# Stepwise mutation of a nanobody against a bacterial FHA domain

The target was a bacterial protein containing a forkhead-associated (FHA) domain, a fold known for recognizing phosphothreonine peptides.

Target sequence: MTNKTLIDEPLKVGEVAAIPGEIDARLQIVAGPDTGKILYLEDPITVLGREDDCHMVLDDPRVSNRHAIVYFAGGEFRARDLNSTNGSLINGSALTECAISDGDDIRVGKTVVRLVVDFRED

The binder was a nanobody of 118 residues.

Starting sequence: QVQLQESGGGLVQPGGSLRLSCAASGSIKRIIETGWYRQVPGKERELVATISDEGNTKFADSARGRFTISRGNAKNTVYLQMNNLKPEDTAVYYCWSLIWSGLISATWGQGTQVTVSS

In silico complex, binder last:
Amino acid sequence: MTNKTLIDEPLKVGEVAAIPGEIDARLQIVAGPDTGKILYLEDPITVLGREDDCHMVLDDPRVSNRHAIVYFAGGEFRARDLNSTNGSLINGSALTECAISDGDDIRVGKTVVRLVVDFRED
Amino acid sequence: QVQLQESGGGLVQPGGSLRLSCAASGSIKRIIETGWYRQVPGKERELVATISDEGNTKFADSARGRFTISRGNAKNTVYLQMNNLKPEDTAVYYCWSLIWSGLISATWGQGTQVTVSS
């Protein structure tokens, strides 16, 4: 685990692309008030937050209205904190913007969200 | 289509001030985040400041204490107030926004030149 806090890398969001059809990806809540909730990733950019217009709506008062995004760009999944009031963690470290992989945990408030990535077989 | 237009750049003496504007146009439900970045030729764009839809701000170390970022009274406009400008602030300044307009998308503006003459 690295302790580095990055001042934002160049934004990859301008390179956002559709998630490849052979990839089955989801966000699974593994701790917090919404434990057990699953959202399959279908859009290139997914918003996590308390507002009902977010893709993953969280019932956690420590979560900002629009707290963080998970997105696909440059051939990889990435996460970005949207300057949330309480911040975000990635595997226990401060999250600003970074690549994420299968099994990574994003903490927003008291909620922990796990990225799960599988390859589809038809 | 959502477009961003920067304005307010120009030539200024060291110690001077400029106010950059980033105006978003098009069918917009909400601007989720706006950031200002700058680029010196031959280098990658670097963060200057961001503002969230809740009003939280973040600044690069080089900008902290000299620059402020705010949402304007004008609809869908974000300002970067740059004070005590230095020659090393010379760059093309770009705005970037994460915007809800039916889907969530990210857009860059075309850039505005800031030149701080020695």

Residues were numbered sequentially along each chain, without an antibody numbering scheme. The site on the target combined a largely hydrophobic surface (Leu11, Val13, Val16, Ile45, Val47, Ile69 and Tyr71) with a polar region around Arg66, Arg80 and the loop from Leu82 to Thr85. All structures and binding outcomes were predictions from modelled interfaces, not measurements.

## Step 1: Ser52 to Asn

The mutation evaluated was Ser52 to Asn in CDR2, and the resulting nanobody was predicted to bind more tightly than the starting design. Serine had rested against the target's Asn83, whereas asparagine hydrogen-bonded to the backbone of both Leu82 and Asn83. The longer amide side chain probably reached groups that the short hydroxyl could not. This variant became the running best.

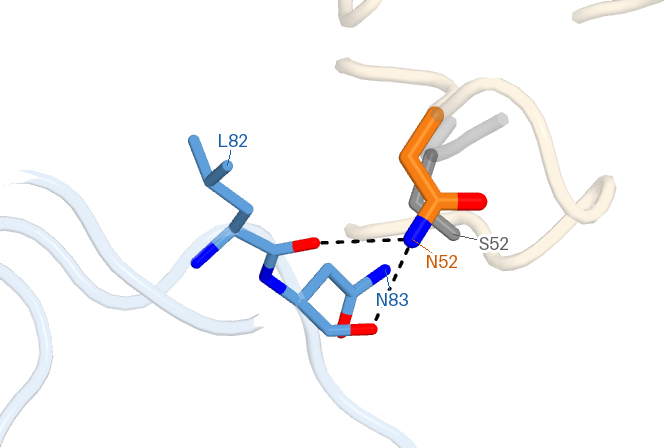
Ser52 to Asn beside target Leu82 and Asn83, with the old side chain in gray, the new one in orange and target residues in blue. The close-ups each come from a single predicted structure, whose polar contacts are dashed; some don't hold up in repeat predictions, and the text doesn't count them.

## Step 2: Asn52 to Thr

For Asn52 to Thr, predicted binding was looser than that of the running best. The hydrogen bonds to the target backbone gave way to marginal contact with Leu82 and Asn83. Like serine, threonine was probably too short to make them, and Asn52 was retained.

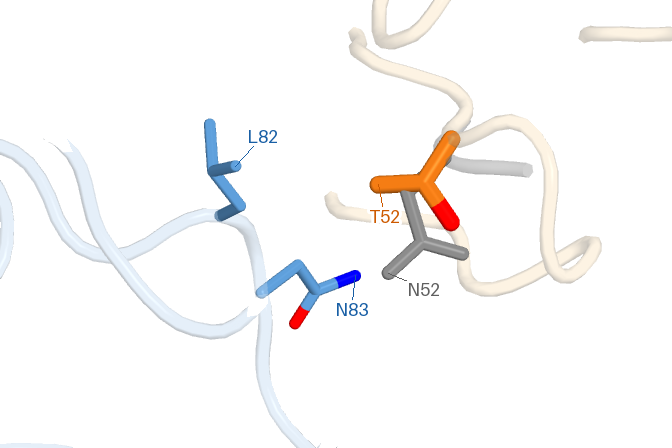
Asn52 to Thr beside target Leu82 and Asn83.

## Step 3: Thr50 to Val and Asn52 to Thr

With Thr50 to Val and Asn52 to Thr together, predicted binding deteriorated sharply, and no reliable complex could be modelled. Thr52 alone had done less harm, so Val50 appeared to add to the loss. Thr50 only grazed the target's Arg80 in the running best, but it had hydrogen-bonded to Asn83 in the starting design, suggesting a use for the hydroxyl that valine lacks. Neither mutation was kept.

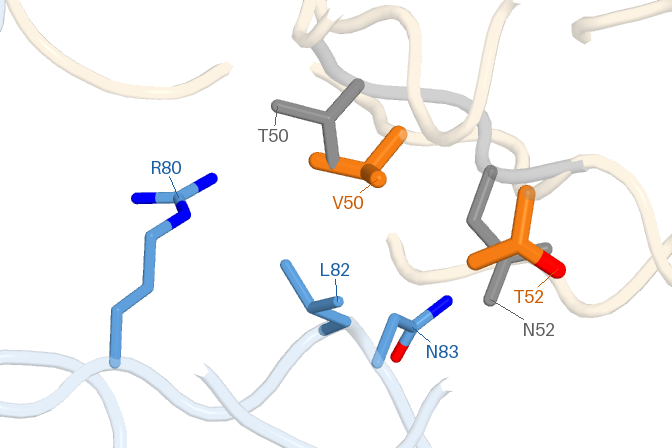
Thr50 to Val and Asn52 to Thr near target Arg80, Leu82 and Asn83.

## Step 4: Ile32 to Thr

Ile32 to Thr, in CDR1, gave a nanobody expected to bind about as tightly as the running best. Both side chains lay against the target's Arg66. Elsewhere, binder Arg30 gained a salt bridge to target Asp53 and binder Tyr37 a hydrogen bond to target Arg80, while binder Trp100 lost its packing against target Asp53. These changes may have offset one another, and Ile32 stayed.

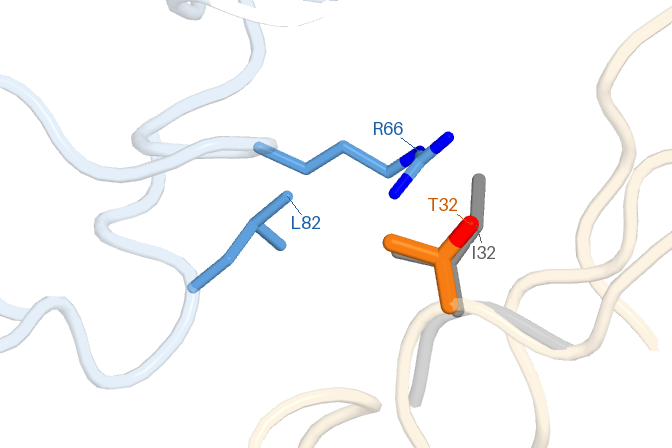
Ile32 to Thr near target Arg66 and Leu82.

## Step 5: Asp53 to Asn

The binder carrying Asp53 to Asn in CDR2 was predicted to be far looser than the running best. The aspartate had formed a salt bridge with the target's Arg66, and without it the binder had no dependable placement. Because asparagine is nearly the same size but neutral, the lost charge was the likely cause. The mutation was discarded.

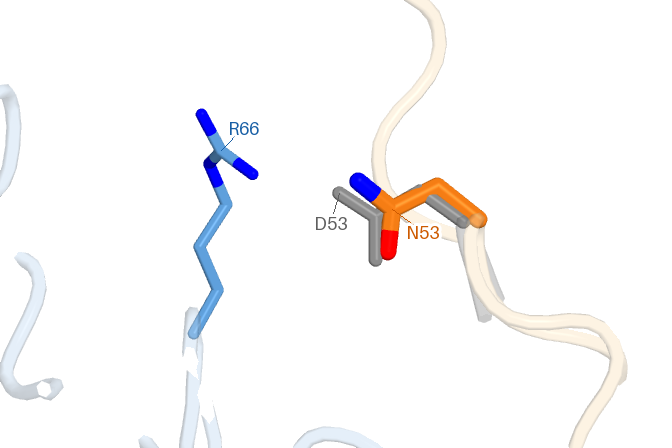
Asp53 to Asn in the binder, beside target Arg66.

## Step 6: Leu98 to Phe

Predicted binding fell steeply with Leu98 to Phe in CDR3. Leucine had packed against the target's Ile45 and Ile69, while the variant yielded no trustworthy pose. Phenylalanine is also hydrophobic, so its larger, rigid ring may simply not have fitted. Leucine was retained.

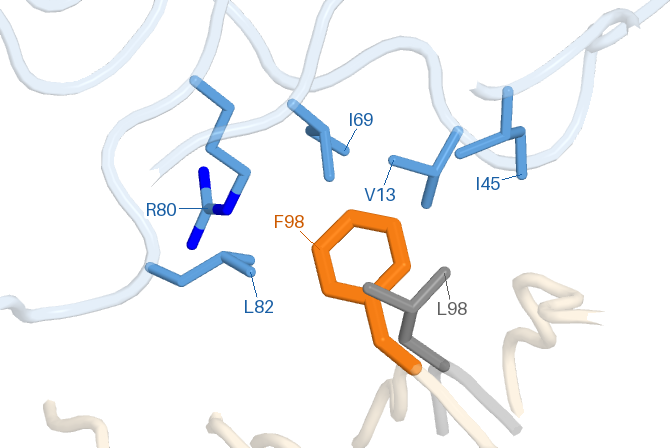
Leu98 to Phe among target Val13, Ile45, Ile69, Arg80 and Leu82.

## Step 7: Asp53 to Trp

Evaluation of Asp53 to Trp gave a much looser predicted binder than the running best, with no settled binding mode. An indole can stack against arginine, but it evidently did not replace the salt bridge to the target's Arg66. Together with the asparagine result, this pointed to a need for negative charge, and the aspartate stayed.

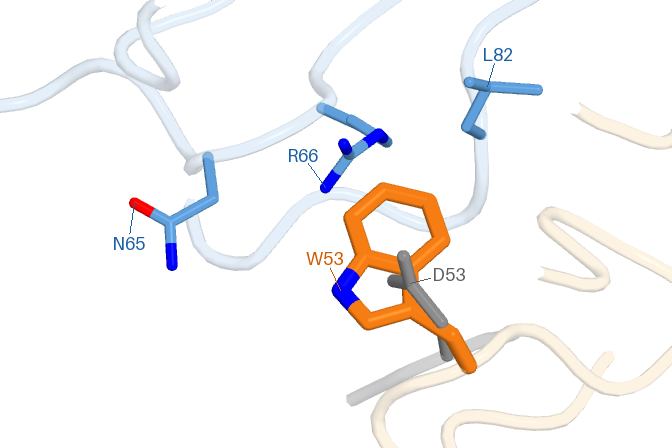
Asp53 to Trp in the binder, near target Asn65, Arg66 and Leu82.

## Step 8: Glu33 to Pro and Glu54 to Asp

For Glu33 to Pro in CDR1 with Glu54 to Asp in CDR2, binding was likely looser than the running best, and the modelled pose was uncertain. Glu33 had formed a salt bridge with the target's Arg80 and packed against Leu82, whereas Glu54 had only brushed Ser64, Asn65 and Thr85. Proline removed a charge and would restrict the backbone, but the two mutations could not be judged separately. Both were dropped.

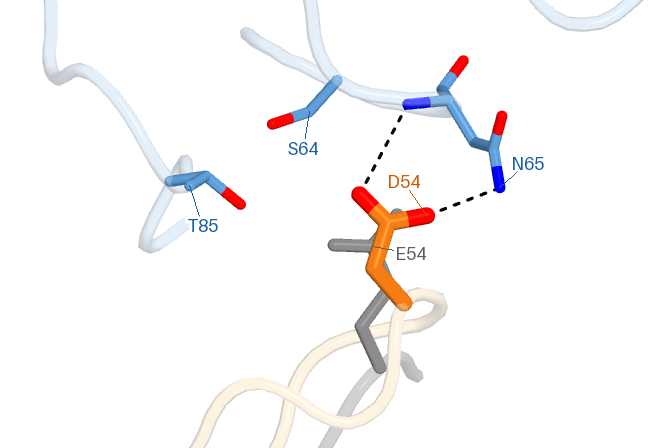
Glu54 to Asp near target Ser64, Asn65 and Thr85.

## Step 9: Glu33 to Asp and Asn56 to Ser

With Glu33 to Asp and Asn56 to Ser, predicted binding held steady. Asp33 preserved the contacts with the target's Arg80 and Leu82. In CDR2, Ser56 kept the hydrogen bond from its own backbone to target Asn83 but lost the one to that residue's backbone.

The pose shifted. Binder Tyr37 gained a hydrogen bond to target Arg80, and binder Lys58 a salt bridge to target Asp81, while binder Arg30 and Trp100 lost their packing against target Arg66 and Asp53, respectively. The shorter acid seemed adequate in this pairing, but the running best was unchanged.

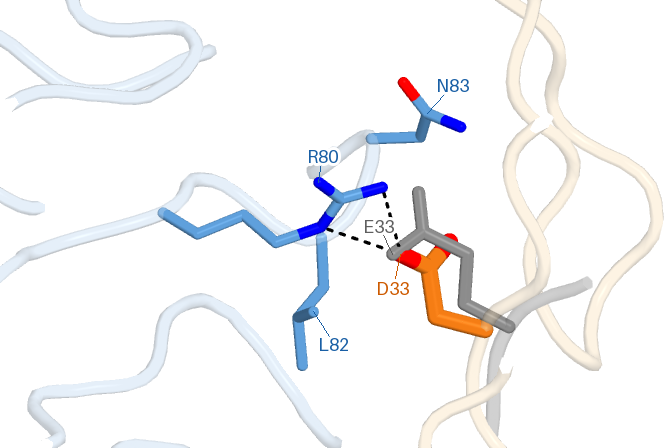
Glu33 to Asp near target Arg80, Leu82 and Asn83.

## Step 10: Asn52 to Asp

Asn52 to Asp produced a nanobody predicted to bind far more loosely than the running best, and it could not be placed with confidence. Aspartate matches asparagine in size, but its carboxylate cannot donate a hydrogen bond. The target backbone at Leu82 and Asn83 probably required a donor, or tolerated a nearby charge poorly. Asn52 was kept.

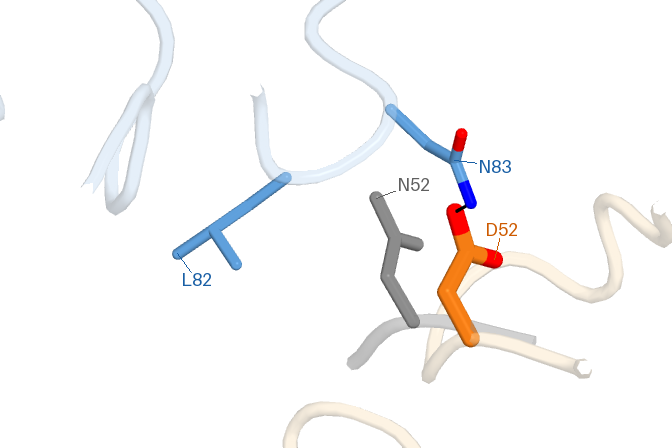
Asn52 to Asp beside target Leu82 and Asn83.

## Step 11: Glu54 to Phe

The Glu54 to Phe variant was expected to be a much looser binder than the running best and had no reliable pose. The slight contacts of Glu54 with the target's Ser64, Asn65 and Thr85 did not explain so large a loss, although a bulky nonpolar ring may have suited this polar loop poorly. The mutation was not adopted.

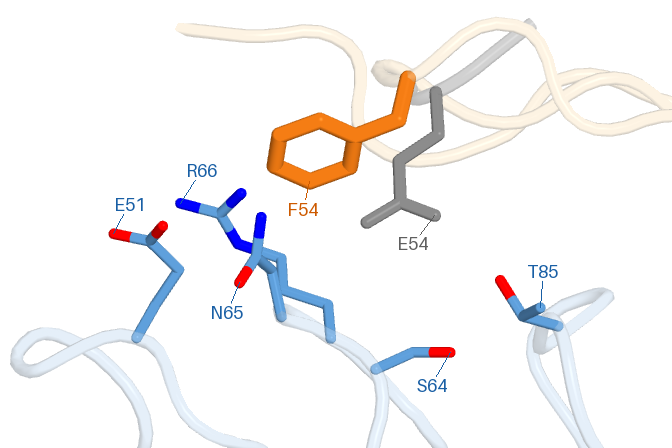
Glu54 to Phe near target Glu51, Ser64, Asn65, Arg66 and Thr85.

## Step 12: Asn52 to Tyr and Asn56 to Asp

Under Asn52 to Tyr with Asn56 to Asp, predicted binding worsened greatly, and no credible complex emerged. Both asparagines had hydrogen-bonded to the target backbone at Asn83, and Asn52 also at Leu82. Added bulk at one position, added charge at the other, or both could have been responsible. The asparagines were retained.

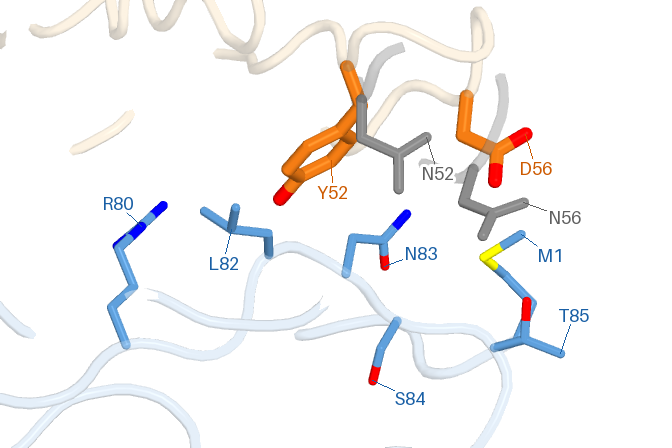
Asn52 to Tyr and Asn56 to Asp near target Arg80, Leu82, Asn83, Ser84 and Thr85.

## Step 13: Leu98 to Tyr

When Leu98 to Tyr was evaluated, the predicted binder was far looser than the running best. The packing against the target's Ile45 and Ile69 was replaced by no well-defined arrangement. Both aromatic substitutions had now fared badly, consistent with a space better shaped for leucine, which stayed.

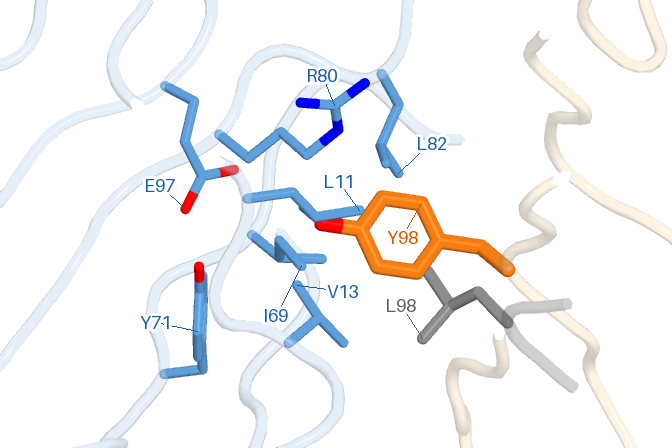
Leu98 to Tyr among target Leu11, Val13, Ile69, Tyr71, Arg80 and Leu82.

## Step 14: Ile104 to Val

For Ile104 to Val in CDR3, predicted binding was much tighter than that of the running best. Valine packed against the target's Ile45 and Val47, as isoleucine had. Elsewhere, binder Arg30 gained a salt bridge to target Asp53, and binder Lys58 came to rest against target Asn83. Removing one methylene may have let the nanobody seat better, although the local contacts did not account for the size of the gain. This variant became the running best.

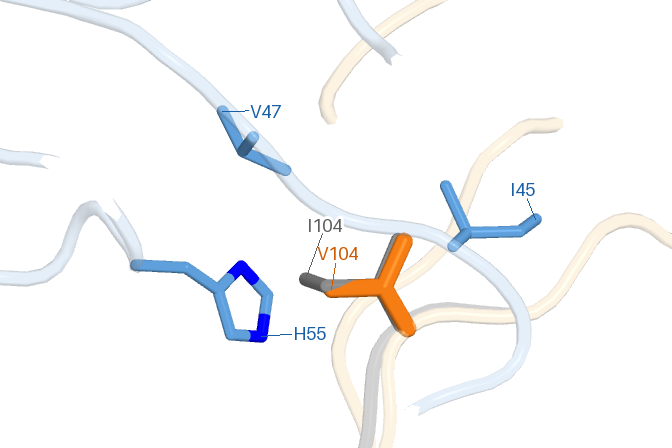
Ile104 to Val near target Ile45, Val47 and His55.

## Step 15: Leu103 to His and Ala106 to Met

With Leu103 to His and Ala106 to Met, both in CDR3, predicted binding improved greatly. Leu103 had packed against the target's Asp43, whereas histidine made no persistent contact. Ala106 had touched target Val13, and methionine instead reached Leu11, Val16 and Tyr71.

Binder Glu33 and Tyr37 gained hydrogen bonds to target Asn83 and Arg80, respectively, and binder Arg45 packed against target Val13. The salt bridge from binder Arg30 to target Asp53 was lost. Wider hydrophobic coverage by the flexible methionine was a plausible explanation, but neither mutation was tested alone. Both were carried forward.

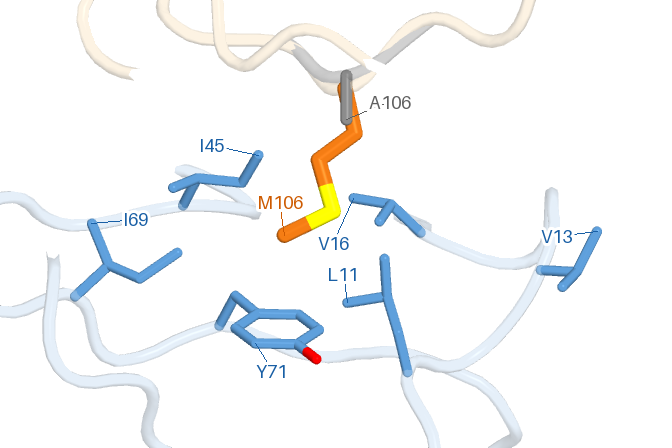
Ala106 to Met among target Leu11, Val13, Val16, Ile45, Ile69 and Tyr71.

## Step 16: Trp100 to Leu

Trp100 to Leu, in CDR3, left a nanobody predicted to bind about as tightly as the running best. Tryptophan had packed against the target's Asp53, which leucine scarcely reached. That contact therefore seemed to contribute little, and the running best kept Trp100.

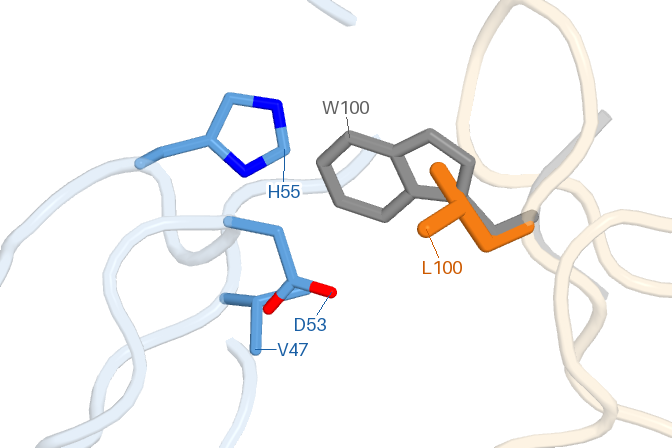
Trp100 to Leu near target Val47, Asp53 and His55.

## The resulting design

The best design overall came from step 15 and carried Ser52 to Asn, Leu103 to His, Ile104 to Val and Ala106 to Met. It was predicted to bind far more tightly than the starting nanobody, through a confidently modelled interface.

Final sequence: QVQLQESGGGLVQPGGSLRLSCAASGSIKRIIETGWYRQVPGKERELVATINDEGNTKFADSARGRFTISRGNAKNTVYLQMNNLKPEDTAVYYCWSLIWSGHVSMTWGQGTQVTVSS

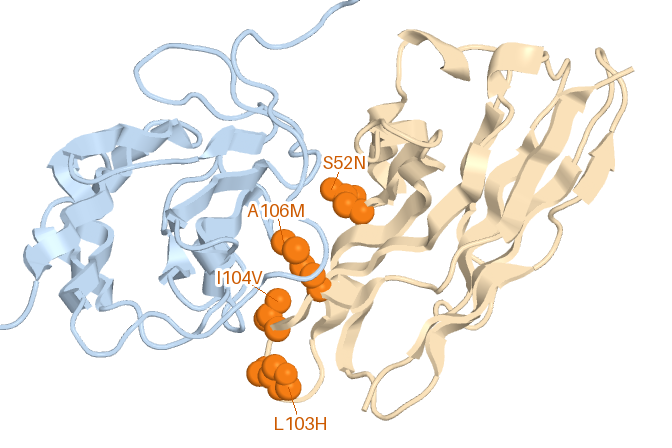
The whole final complex, with the target in pale blue, the binder in pale orange and side chains that differ from the start as orange spheres.

## What the predictions favored

In the polar region, the predictions favored a negative charge at binder position 53, facing target Arg66, and a neutral amide at position 52, bonded to the backbone of target Leu82 and Asn83. An acid at binder position 33 paired with target Arg80, with either length apparently tolerated. Binder Thr50, Glu54 and Asn56 supplied further hydrogen bonds in the final model.

On the hydrophobic surface, they favored nonaromatic side chains of suitable size: binder Leu98 against target Ile45 and Ile69, Val104 against Ile45 and Val47, and Met106, introduced with His103, against Leu11, Val16 and Tyr71. The framework residues Tyr37, Arg45 and Trp108 covered target Leu11 and Val13. Binder positions 32 and 100 each tolerated a smaller residue.

The predictions disfavored aromatic rings at binder positions 53, 54 and 98, loss of the charge at 53, and threonine or aspartate at 52. Val50, Pro33, Asp54, Tyr52 and Asp56 appeared only in pairs predicted to weaken binding, so the evidence against each was less direct.